# Nanobody mutations at the WalR interface

Target, the transcriptional regulatory protein WalR from Micromonospora (possibly a single domain): MTLSQRPLDLPFTEFKLLVHLANRRGVPQSWQELLRTVWGTTDLLGGRDVVKSAIYRLRSRLASIPGGTNYLRTLRGVGYLMPDLPADQP

Starting binder, a nanobody: QVQLVESGGGLVQPGGSLRLSCAASGFTLTSYVMGWFRQDPGKEREFVAALNPSGLIRAYADSVKGRFTISRDNAKNTLYLQMNNPKPEDTAVYYCARGDDLLFKGLGRGVDYWGQGTQVTVSS

Structure prediction before any mutation:
Amino acid sequence: MTLSQRPLDLPFTEFKLLVHLANRRGVPQSWQELLRTVWGTTDLLGGRDVVKSAIYRLRSRLASIPGGTNYLRTLRGVGYLMPDLPADQP
Amino acid sequence: QVQLVESGGGLVQPGGSLRLSCAASGFTLTSYVMGWFRQDPGKEREFVAALNPSGLIRAYADSVKGRFTISRDNAKNTLYLQMNNPKPEDTAVYYCARGDDLLFKGLGRGVDYWGQGTQVTVSS
């Protein structure tokens, strides 16, 4: 158990993204909401792709820990969320 | 009342090490995102490291990755920054910060409380 509890190191943007989603478990967040709260802007050119790329990279990093592939869901046409999981929460 | 008191700063030689401490009072530090920032005179504060409430997720600025380690002692309600292999460009005032869920929106934004700061000087 202790080895599976080693800290995960993230780039700062992915850290903010994870923290934001973890504070709102079970609530879908649109890419516009994530852009606003994590990047601090509503008018970044290509903002949807910026968010999508950050989510992709965050998923890739989470895949390195047990259960990490279940931390993030994409709801097509809606956005992204962290499910309300009973264990192994970040 | 919420207080963050940094200590452990000082003069260090390149390649040495230094550990900064941040004693928190008025709240339990494991309930918040905690971080370290630094500032040169006349410049904006820049992000150094952060630790999420569970202690399992960390972030580092690219410039310090692999050299600095954020950690905490829950029993002492104290946050740490271990600075290994410091370089002259690490010279700055270092601040402990308590954040909210919008932490780090822009440089130094999303911080509820700042400490007073502790000077670190890396000799050239």
């Amino acid at each position: 158990m202790t080895l599976s509890q080693r800290p995960l190191d993230l780039p700062f943007t992915e850290f903010k993204l994870l923290v934001h989603l973890a504070n709102r478990r079970g609530v879908p967040q649109s890419w516009q909401e994530l852009l606003r709260t994590v990047w601090g802007t509503t008018d970044l050119l290509g903002g949807r792709d910026v968010v999508k790329s950050a989510i992709y990279r965050l998923r890739s990093r989470l895949a390195s820990i047990p259960g990490g592939t279940n931390y993030l869901r994409t709801l097509r046409g809606v956005g992204y969320l962290m499910p309300d999981l009973p264990a192994d929460q970040p | 009342q919420v207080q963050l008191v940094e200590s452990g700063g000082g003069l260090v030689q390149p390649g040495g090490s230094l550990r900064l401490s941040c004693a928190a009072s008025g709240f339990t530090l494991t309930s918040y995102v905690m971080g370290w920032f630094r500032q040169d005179p006349g410049k904006e504060r820049e992000f150094v490291a952060a630790l999420n409430p569970s202690g399992l997720i960390r972030a580092y600025a690219d410039s310090v990755k692999g050299r600095f380690t954020i950690s905490r002692d829950n029993a002492k309600n104290t946050l740490y920054l271990q600075m290994n292999n410091p370089k002259p460009e690490d010279t700055a005032v270092y601040y402990c910060a308590r954040g909210d869920d919008l932490l780090f929106k822009g440089l130094g934004r999303g911080v509820d409380y700042w400490g007073q700061g502790t000077q670190v000087t890396v000799s050239s």

The starting site spanned the target's Leu8–Leu10 strand and a helix bearing Phe12, Phe15, Leu18 and Val19. The nanobody's CDR2 paired with the strand and lay against the helix, assisted by CDR1, CDR3 and framework residues. Numbering is sequential along each chain, not by an antibody scheme.

All structures and outcomes here were computed, not measured. Each round mutated the reference, meaning the best nanobody so far, and was compared with it.

## Round 1: p.Arg58Tyr, p.Phe104Tyr

In CDR2, Arg58 formed a salt bridge with target Asp9 and backbone hydrogen bonds with target Leu8 and Leu10. CDR3's Phe104 rested on target Phe12, Phe15 and Lys16. The pair was expected to reduce affinity sharply, and no reliable complex emerged. Tyrosine cannot form the salt bridge, a plausible cause, though neither mutation was isolated.

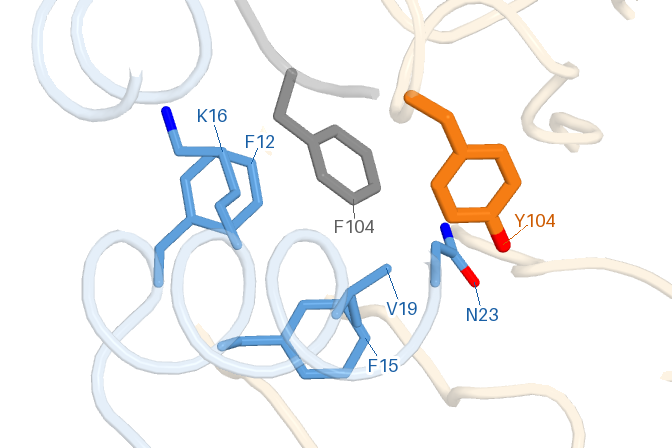
p.Phe104Tyr overlaid on the reference pose near target Phe12, Phe15 and Lys16, with the old side chain gray, the new one orange and target residues blue. These views use one predicted model apiece and draw its polar contacts as dashes; the discussion ignores those that don't recur across predictions.

## Round 2: p.Leu29Phe

Leu29, in CDR1, had no consistent contact with the target. Phenylalanine was expected to enhance affinity, and this variant became the reference. Phe29 made no consistent contact either, so the interface did not explain the gain.

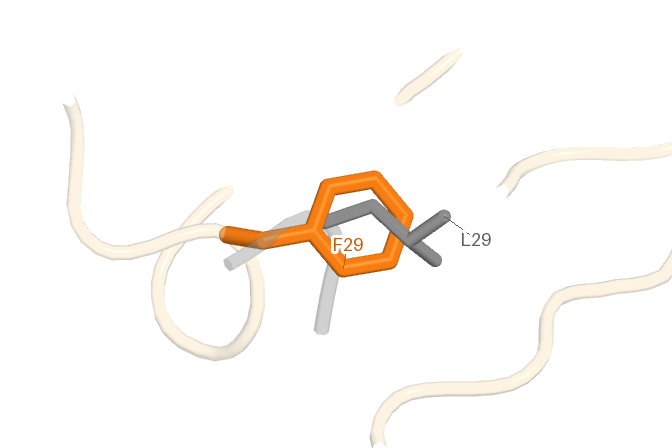
p.Leu29Phe, with no target residue close enough to draw.

## Round 3: p.Leu56Met, p.Ile57Phe

CDR2's Leu56 touched target Gln5 and shared a backbone hydrogen bond with target Leu8. Ile57 lay against target Leu8, Leu10, Phe15 and Leu18. Enhanced affinity was expected, and both mutations were kept.

Met56 retained only the backbone bond. Phe57 preserved isoleucine's contacts and added target Leu62, Ile65, Tyr71 and Pro90. The ring probably filled this hydrophobic pocket more completely, although it was not tested alone.

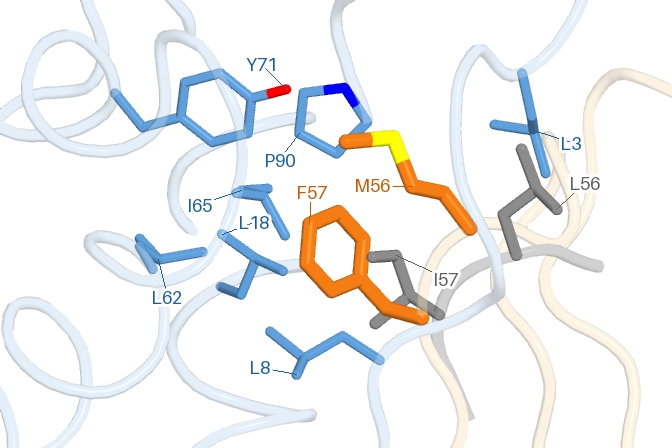
p.Ile57Phe and p.Leu56Met with target Leu8, Leu18, Leu62, Ile65 and Tyr71.

## Round 4: p.Asp101Leu

Asp101, in CDR3, grazed target Asn23 and Arg24. Leucine was expected to leave affinity about unchanged and was not adopted. It only brushed Asn23, suggesting that neither side chain contributed much here.

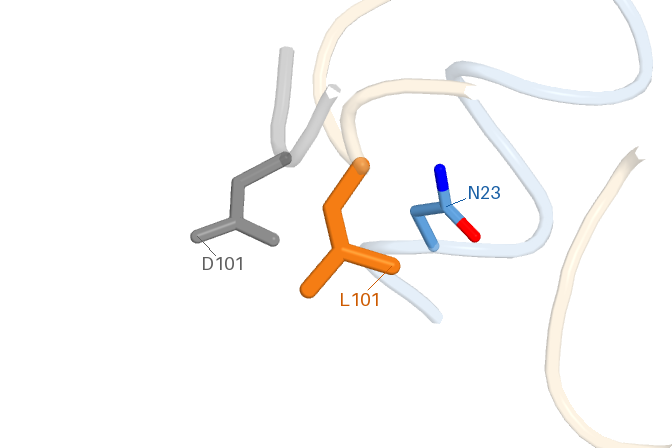
p.Asp101Leu beside target Asn23.

## Round 5: p.Val33Trp, p.Phe57Gly, p.Gly106Tyr

CDR1's Val33 met target Phe15 and Val19, Phe57 occupied the pocket, and CDR3's Gly106 had no regular partner. A large reduction in affinity was expected, with no dependable binding geometry. Glycine would empty the pocket and tryptophan might crowd the helix, but the effects could not be separated.

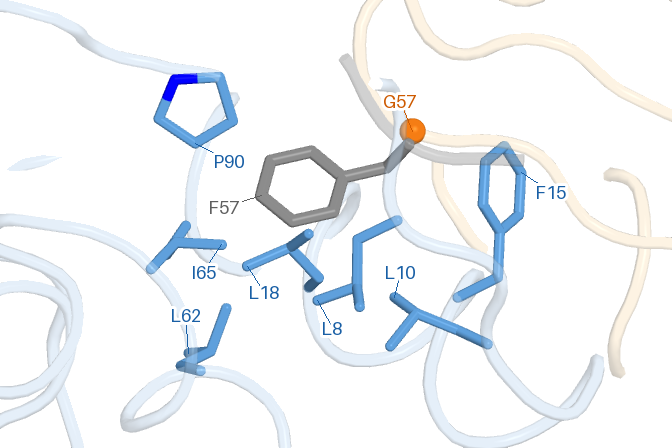
p.Phe57Gly overlaid on the reference pose amid target Leu8, Leu10, Phe15 and Leu18.

## Round 6: p.Ala50His, p.Gly55Asp

Within CDR2, Ala50 sat against target Phe15 and Gly55 skimmed target Pro7. Together, these mutations were expected to reduce affinity greatly. The binder's placement became uncertain. Histidine may have been too large beside Phe15, or the loop may have needed its glycine.

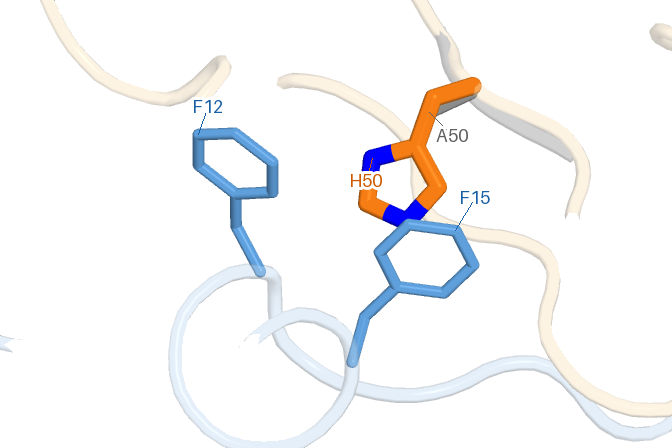
p.Ala50His overlaid on the reference pose by target Phe12 and Phe15.

## Round 7: p.Phe57Leu, p.Lys105Asn, p.Leu107Met

Phe57 filled the pocket. In CDR3, Lys105 lightly touched target Arg36 and Thr37, while Leu107 had no lasting contact. The combination was expected to reduce affinity and was dropped.

Leu57 reached only target Leu8, Phe15 and Leu18, and binder Val33 lost target Val19. Asn105 grazed target Phe12 and Lys16, and Met107 found no partner. Poorer pocket filling probably outweighed new contacts from binder Met56 and Arg58 around the strand.

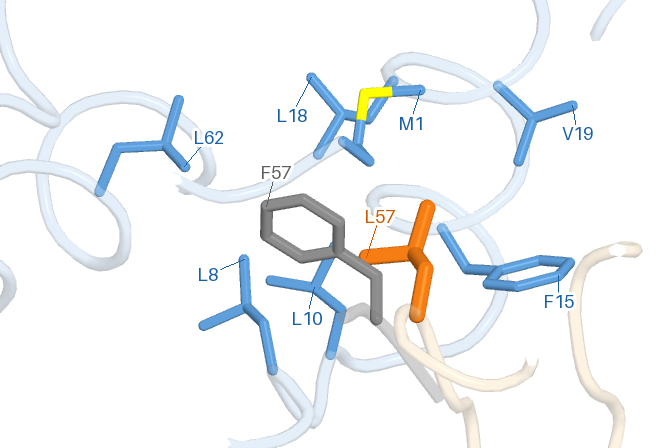
p.Phe57Leu among target Leu8, Leu10, Phe15, Leu18 and Leu62.

## Round 8: p.Arg58Lys, p.Ala59Leu

Arg58 paired with the target strand and its Asp9, while neighboring Ala59 nestled against target Phe12 and Phe15. Affinity was expected to fall steeply, and no credible complex formed. Lysine kept the charge, so the likelier problems were losing arginine's hydrogen-bonding geometry or forcing leucine against the two rings.

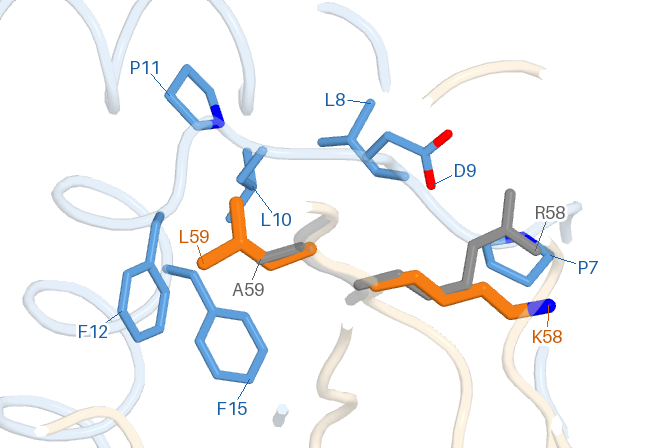
p.Arg58Lys and p.Ala59Leu overlaid on the reference pose near target Asp9, Phe12 and Phe15.

## Round 9: p.Asn52Trp

CDR2's Asn52 lay against target Phe15. Tryptophan alone was expected to reduce affinity severely, leaving the docking unresolved. Its broad double ring may not have fitted beside the helix.

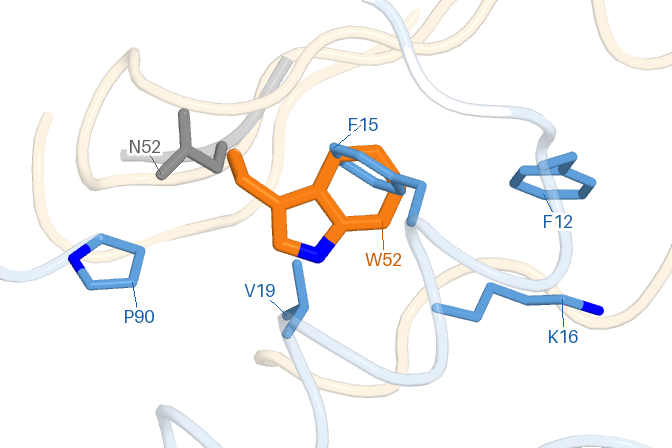
p.Asn52Trp overlaid on the reference pose near target Phe15 and Val19.

## Round 10: p.Gly55Ile, p.Phe57Tyr, p.Leu103Ile

Gly55 skimmed target Pro7, Phe57 sat in the pocket, and CDR3's Leu103 contacted target Val19 and His20. The expected result was a major reduction in affinity. No arrangement was trustworthy. Burying a hydroxyl in a nonpolar pocket could be costly, as could replacing the loop's glycine with a branched residue.

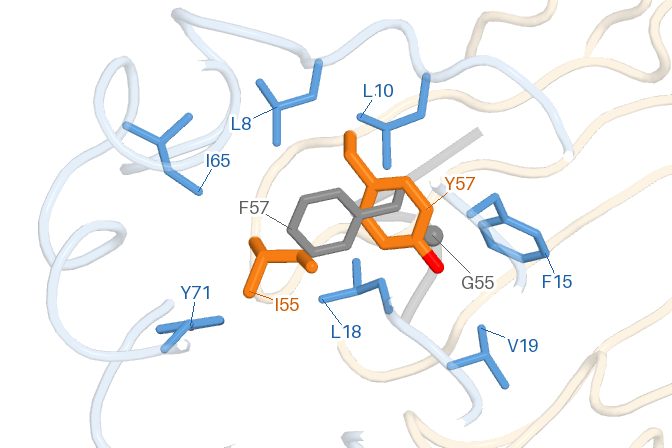
p.Phe57Tyr and p.Gly55Ile with target Leu8, Leu10, Phe15, Leu18 and Tyr71.

## Round 11: p.Phe104Met

Phe104 by then only brushed target Phe12 and Lys16. No appreciable change in affinity was expected from methionine, and the reference stood. Met104 made the same faint contacts, while binder Asp101 settled against target Asn23. The ring at 104 appeared dispensable.

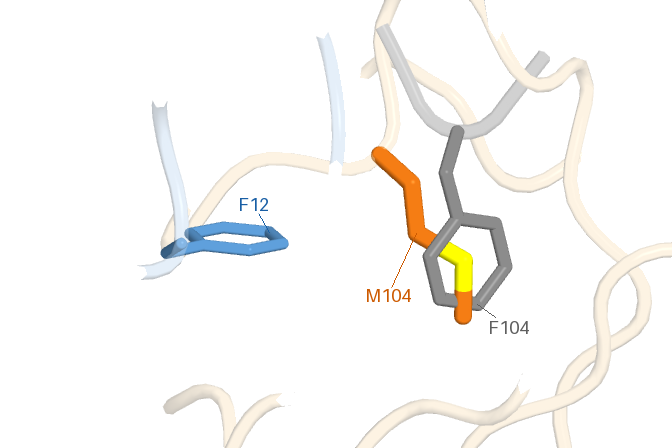
p.Phe104Met near target Phe12.

## Round 12: p.Gly55His

Gly55 made only glancing contact with target Pro7. Histidine was expected to reduce affinity drastically. It touched Pro7 just as lightly, so contacts offered no explanation. Glycine may permit a backbone turn that other residues resist, consistent with rounds 6 and 10.

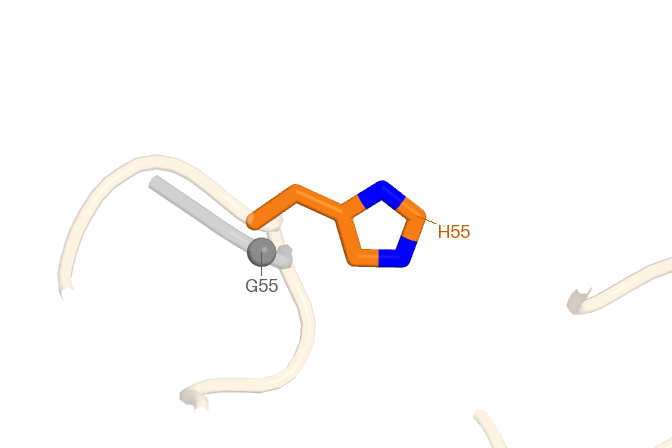
p.Gly55His, with no target residue near enough to show.

## Round 13: p.Met56Ile, p.Ala59Leu, p.Leu107Tyr

Met56 bonded through its backbone to target Leu8, Ala59 met target Phe12 and Phe15, and Leu107 lacked a steady partner. This trio was expected to reduce affinity heavily and gave no convincing complex. Leu59 was shared with round 8, strengthening the suspicion of crowding without isolating it.

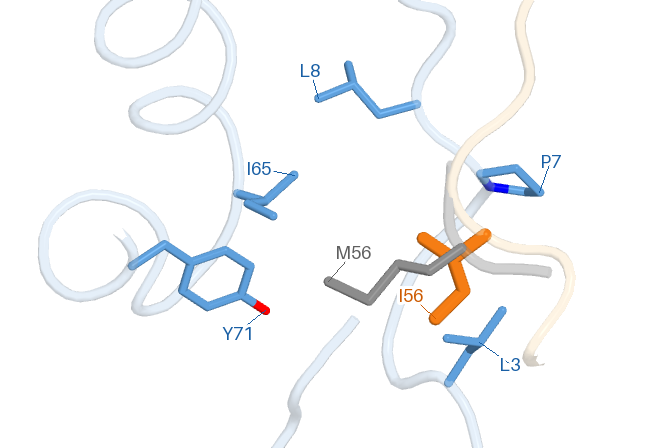
p.Met56Ile overlaid on the reference pose near target Pro7, Leu8 and Ile65.

## Round 14: p.Leu51Val, p.Asn52Tyr

CDR2's Leu51 grazed target Phe15, and Asn52 rested on it. These mutations were expected to enhance affinity and entered the reference.

Val51 remained marginal, while Tyr52 left Phe15 for target Leu18, Val19, Ala22 and Pro90. That wider nonpolar contact probably supplied the gain, though it was not isolated. Tyrosine's narrower ring may have fitted where tryptophan's did not.

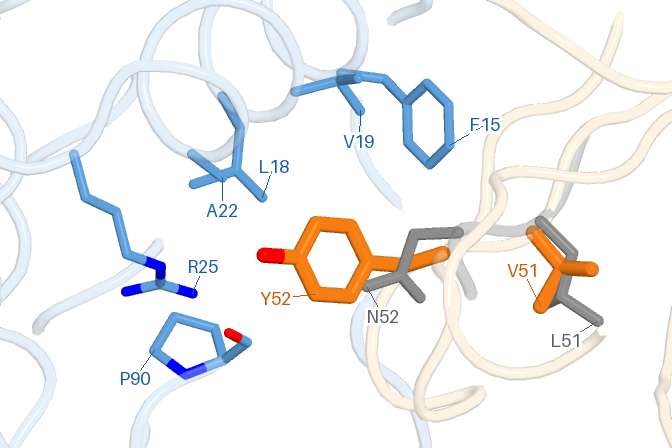
p.Asn52Tyr and p.Leu51Val with target Phe15, Leu18, Val19, Ala22 and Pro90.

## Round 15: p.Tyr52Ser, p.Phe57Val

Tyr52 covered target Leu18, Val19, Ala22 and Pro90, and Phe57 filled the adjoining pocket. Shrinking both was expected to reduce affinity substantially. Ser52 retained only Pro90, and Val57 lost target Leu8, Leu62, Ile65 and Tyr71. Less buried hydrophobic surface was the likely cause.

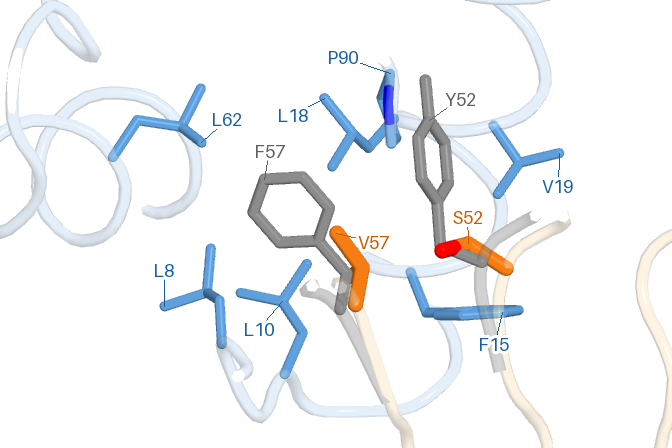
p.Phe57Val and p.Tyr52Ser with target Leu10, Phe15, Leu18, Val19 and Pro90.

## Round 16: p.Val51Ile, p.Met56Phe, p.Phe104Tyr

Val51 brushed target Phe15, Met56 offered its backbone bond to target Leu8, and Phe104 contacted target Phe12. With enhanced affinity expected, this variant became the reference.

Phe56 kept the bond and spread over target Gln5 through Leu8, Ile65 and Pro90. Ile51 still grazed Phe15, and Tyr104 just reached target Asn23. In CDR3, Asp100 gained target Val19 as Leu103 lost it, and Leu102 gained target Ala22 and Asn23. Binder Tyr52 gave up Ala22, and Phe57 gave up Ile65.

The new ring at 56 and the rearranged CDR3 could both have helped. Tolerance of Tyr104 here also pointed toward position 58 as the problem in round 1.

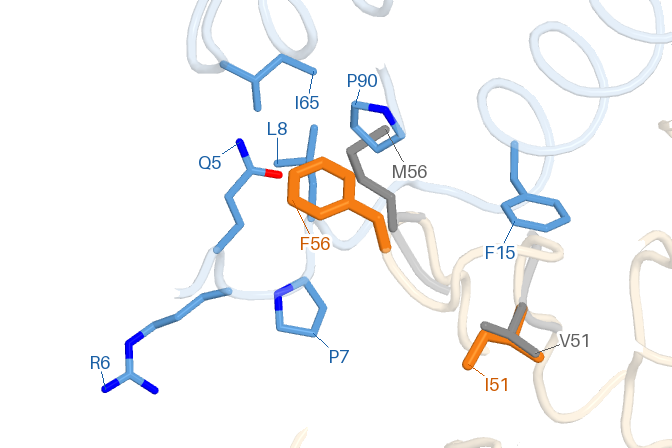
p.Met56Phe and p.Val51Ile with target Gln5, Arg6, Pro7, Leu8, Phe15 and Ile65.

## Round 17: p.Ser54Asp, p.Phe56Leu, p.Arg58Pro

CDR2's Ser54 grazed target Pro90, Phe56 covered target Gln5 through Leu8, and Arg58 held the strand and Asp9. Affinity was expected to be far lower, with no reliable docking. Proline was the main suspect, since it lacks both the charge and a backbone NH for strand pairing.

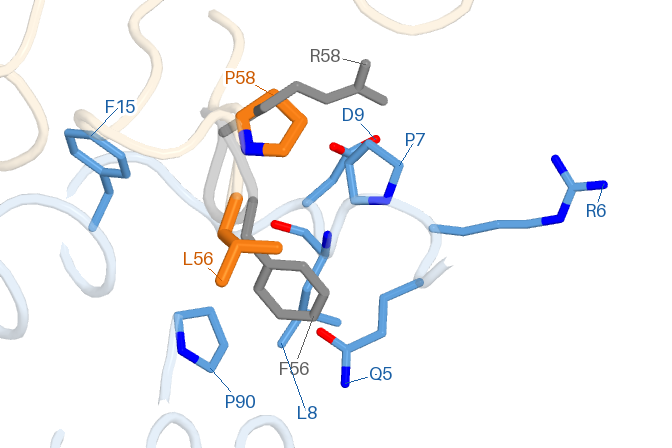
p.Phe56Leu and p.Arg58Pro overlaid on the reference pose along target Pro7, Leu8 and Asp9.

## Round 18: p.Ser54Trp, p.Leu102Arg

Ser54 lay at the edge of target Pro90. Leu102 rested on target Ala22 and Asn23, with a backbone-mediated hydrogen bond to target Arg25. The mutations were expected to reduce affinity markedly, and no clear binding mode remained. Tryptophan may have crowded the CDR2 turn, or the new arginine may have been repelled by Arg25.

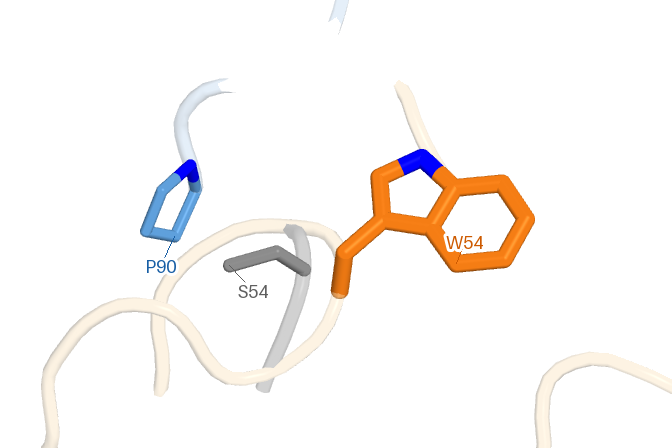
p.Ser54Trp overlaid on the reference pose beside target Pro90.

## Round 19: p.Phe57Ile, p.Asp100Pro, p.Gly106Ala

Phe57 occupied the pocket, Asp100 touched target Val19, and Gly106 shared a backbone hydrogen bond with target Asn23. Reduced affinity was expected, so the reference was retained.

Ile57 kept only target Leu10, Phe15 and Leu18, and binder Phe56 lost target Pro7, Ile65 and its packing against Leu8. Pro100 still met Val19 and binder Tyr52 gained target Pro90, but Ala106 lost the Asn23 bond. Looser packing and the missing bond may both have contributed.

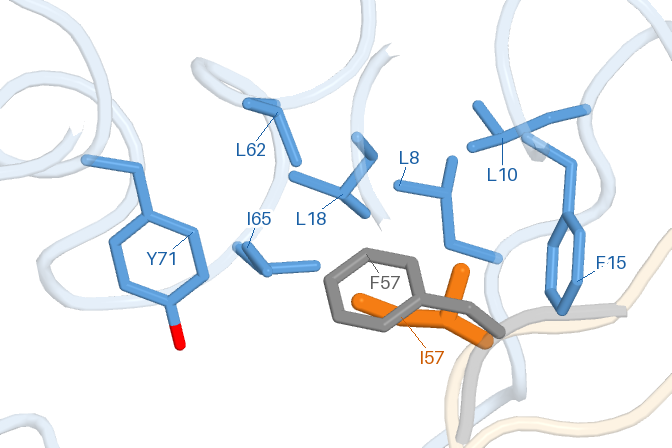
p.Phe57Ile amid target Leu8, Leu10, Phe15, Leu18, Leu62 and Tyr71.

## The resulting design and the target's preferences

The best design came from round 16: QVQLVESGGGLVQPGGSLRLSCAASGFTFTSYVMGWFRQDPGKEREFVAAIYPSGFFRAYADSVKGRFTISRDNAKNTLYLQMNNPKPEDTAVYYCARGDDLLYKGLGRGVDYWGQGTQVTVSS

It carried p.Leu29Phe, p.Leu51Ile, p.Asn52Tyr, p.Leu56Phe, p.Ile57Phe and p.Phe104Tyr. Its interface was confidently modelled, and it was expected to have far higher affinity than the start.

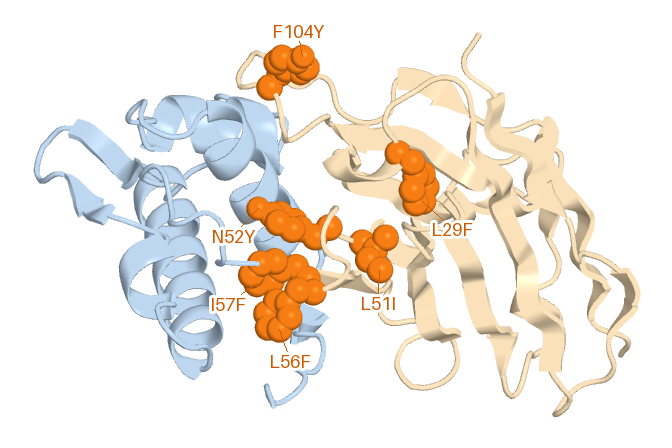
The final complex, with the target pale blue, the binder pale orange and side chains differing from the start as orange spheres.

The predictions favored an interface built on CDR2. Binder Phe57 filled the pocket of target Leu8, Leu10, Phe15, Leu18, Leu62 and Tyr71. Phe56 covered target Gln5 through Leu8, and Tyr52 lay on target Leu18 and Val19. Arg58 combined strand pairing with a salt bridge to target Asp9. Most evidence came from combined mutations, so individual contributions remained inferences.

Small binder residues, Val33, Ala50 and Ala59, appeared to suit the surface around target Phe15. CDR3 added hydrogen bonds to target Asn23 and Arg25, nonpolar contact through Leu102, and a salt bridge from Lys105 to target Asp84. Phe29 was favored for reasons the contacts did not reveal, while positions 101 and 104 tolerated the substitutions tried alone.

The predictions argued most directly against histidine in place of Gly55 and tryptophan at 52. They also disfavored every variant that otherwise replaced Gly55, changed Arg58, exchanged Phe57 for a smaller or hydroxyl-bearing residue, or added bulk at 33, 50, 54 or 59.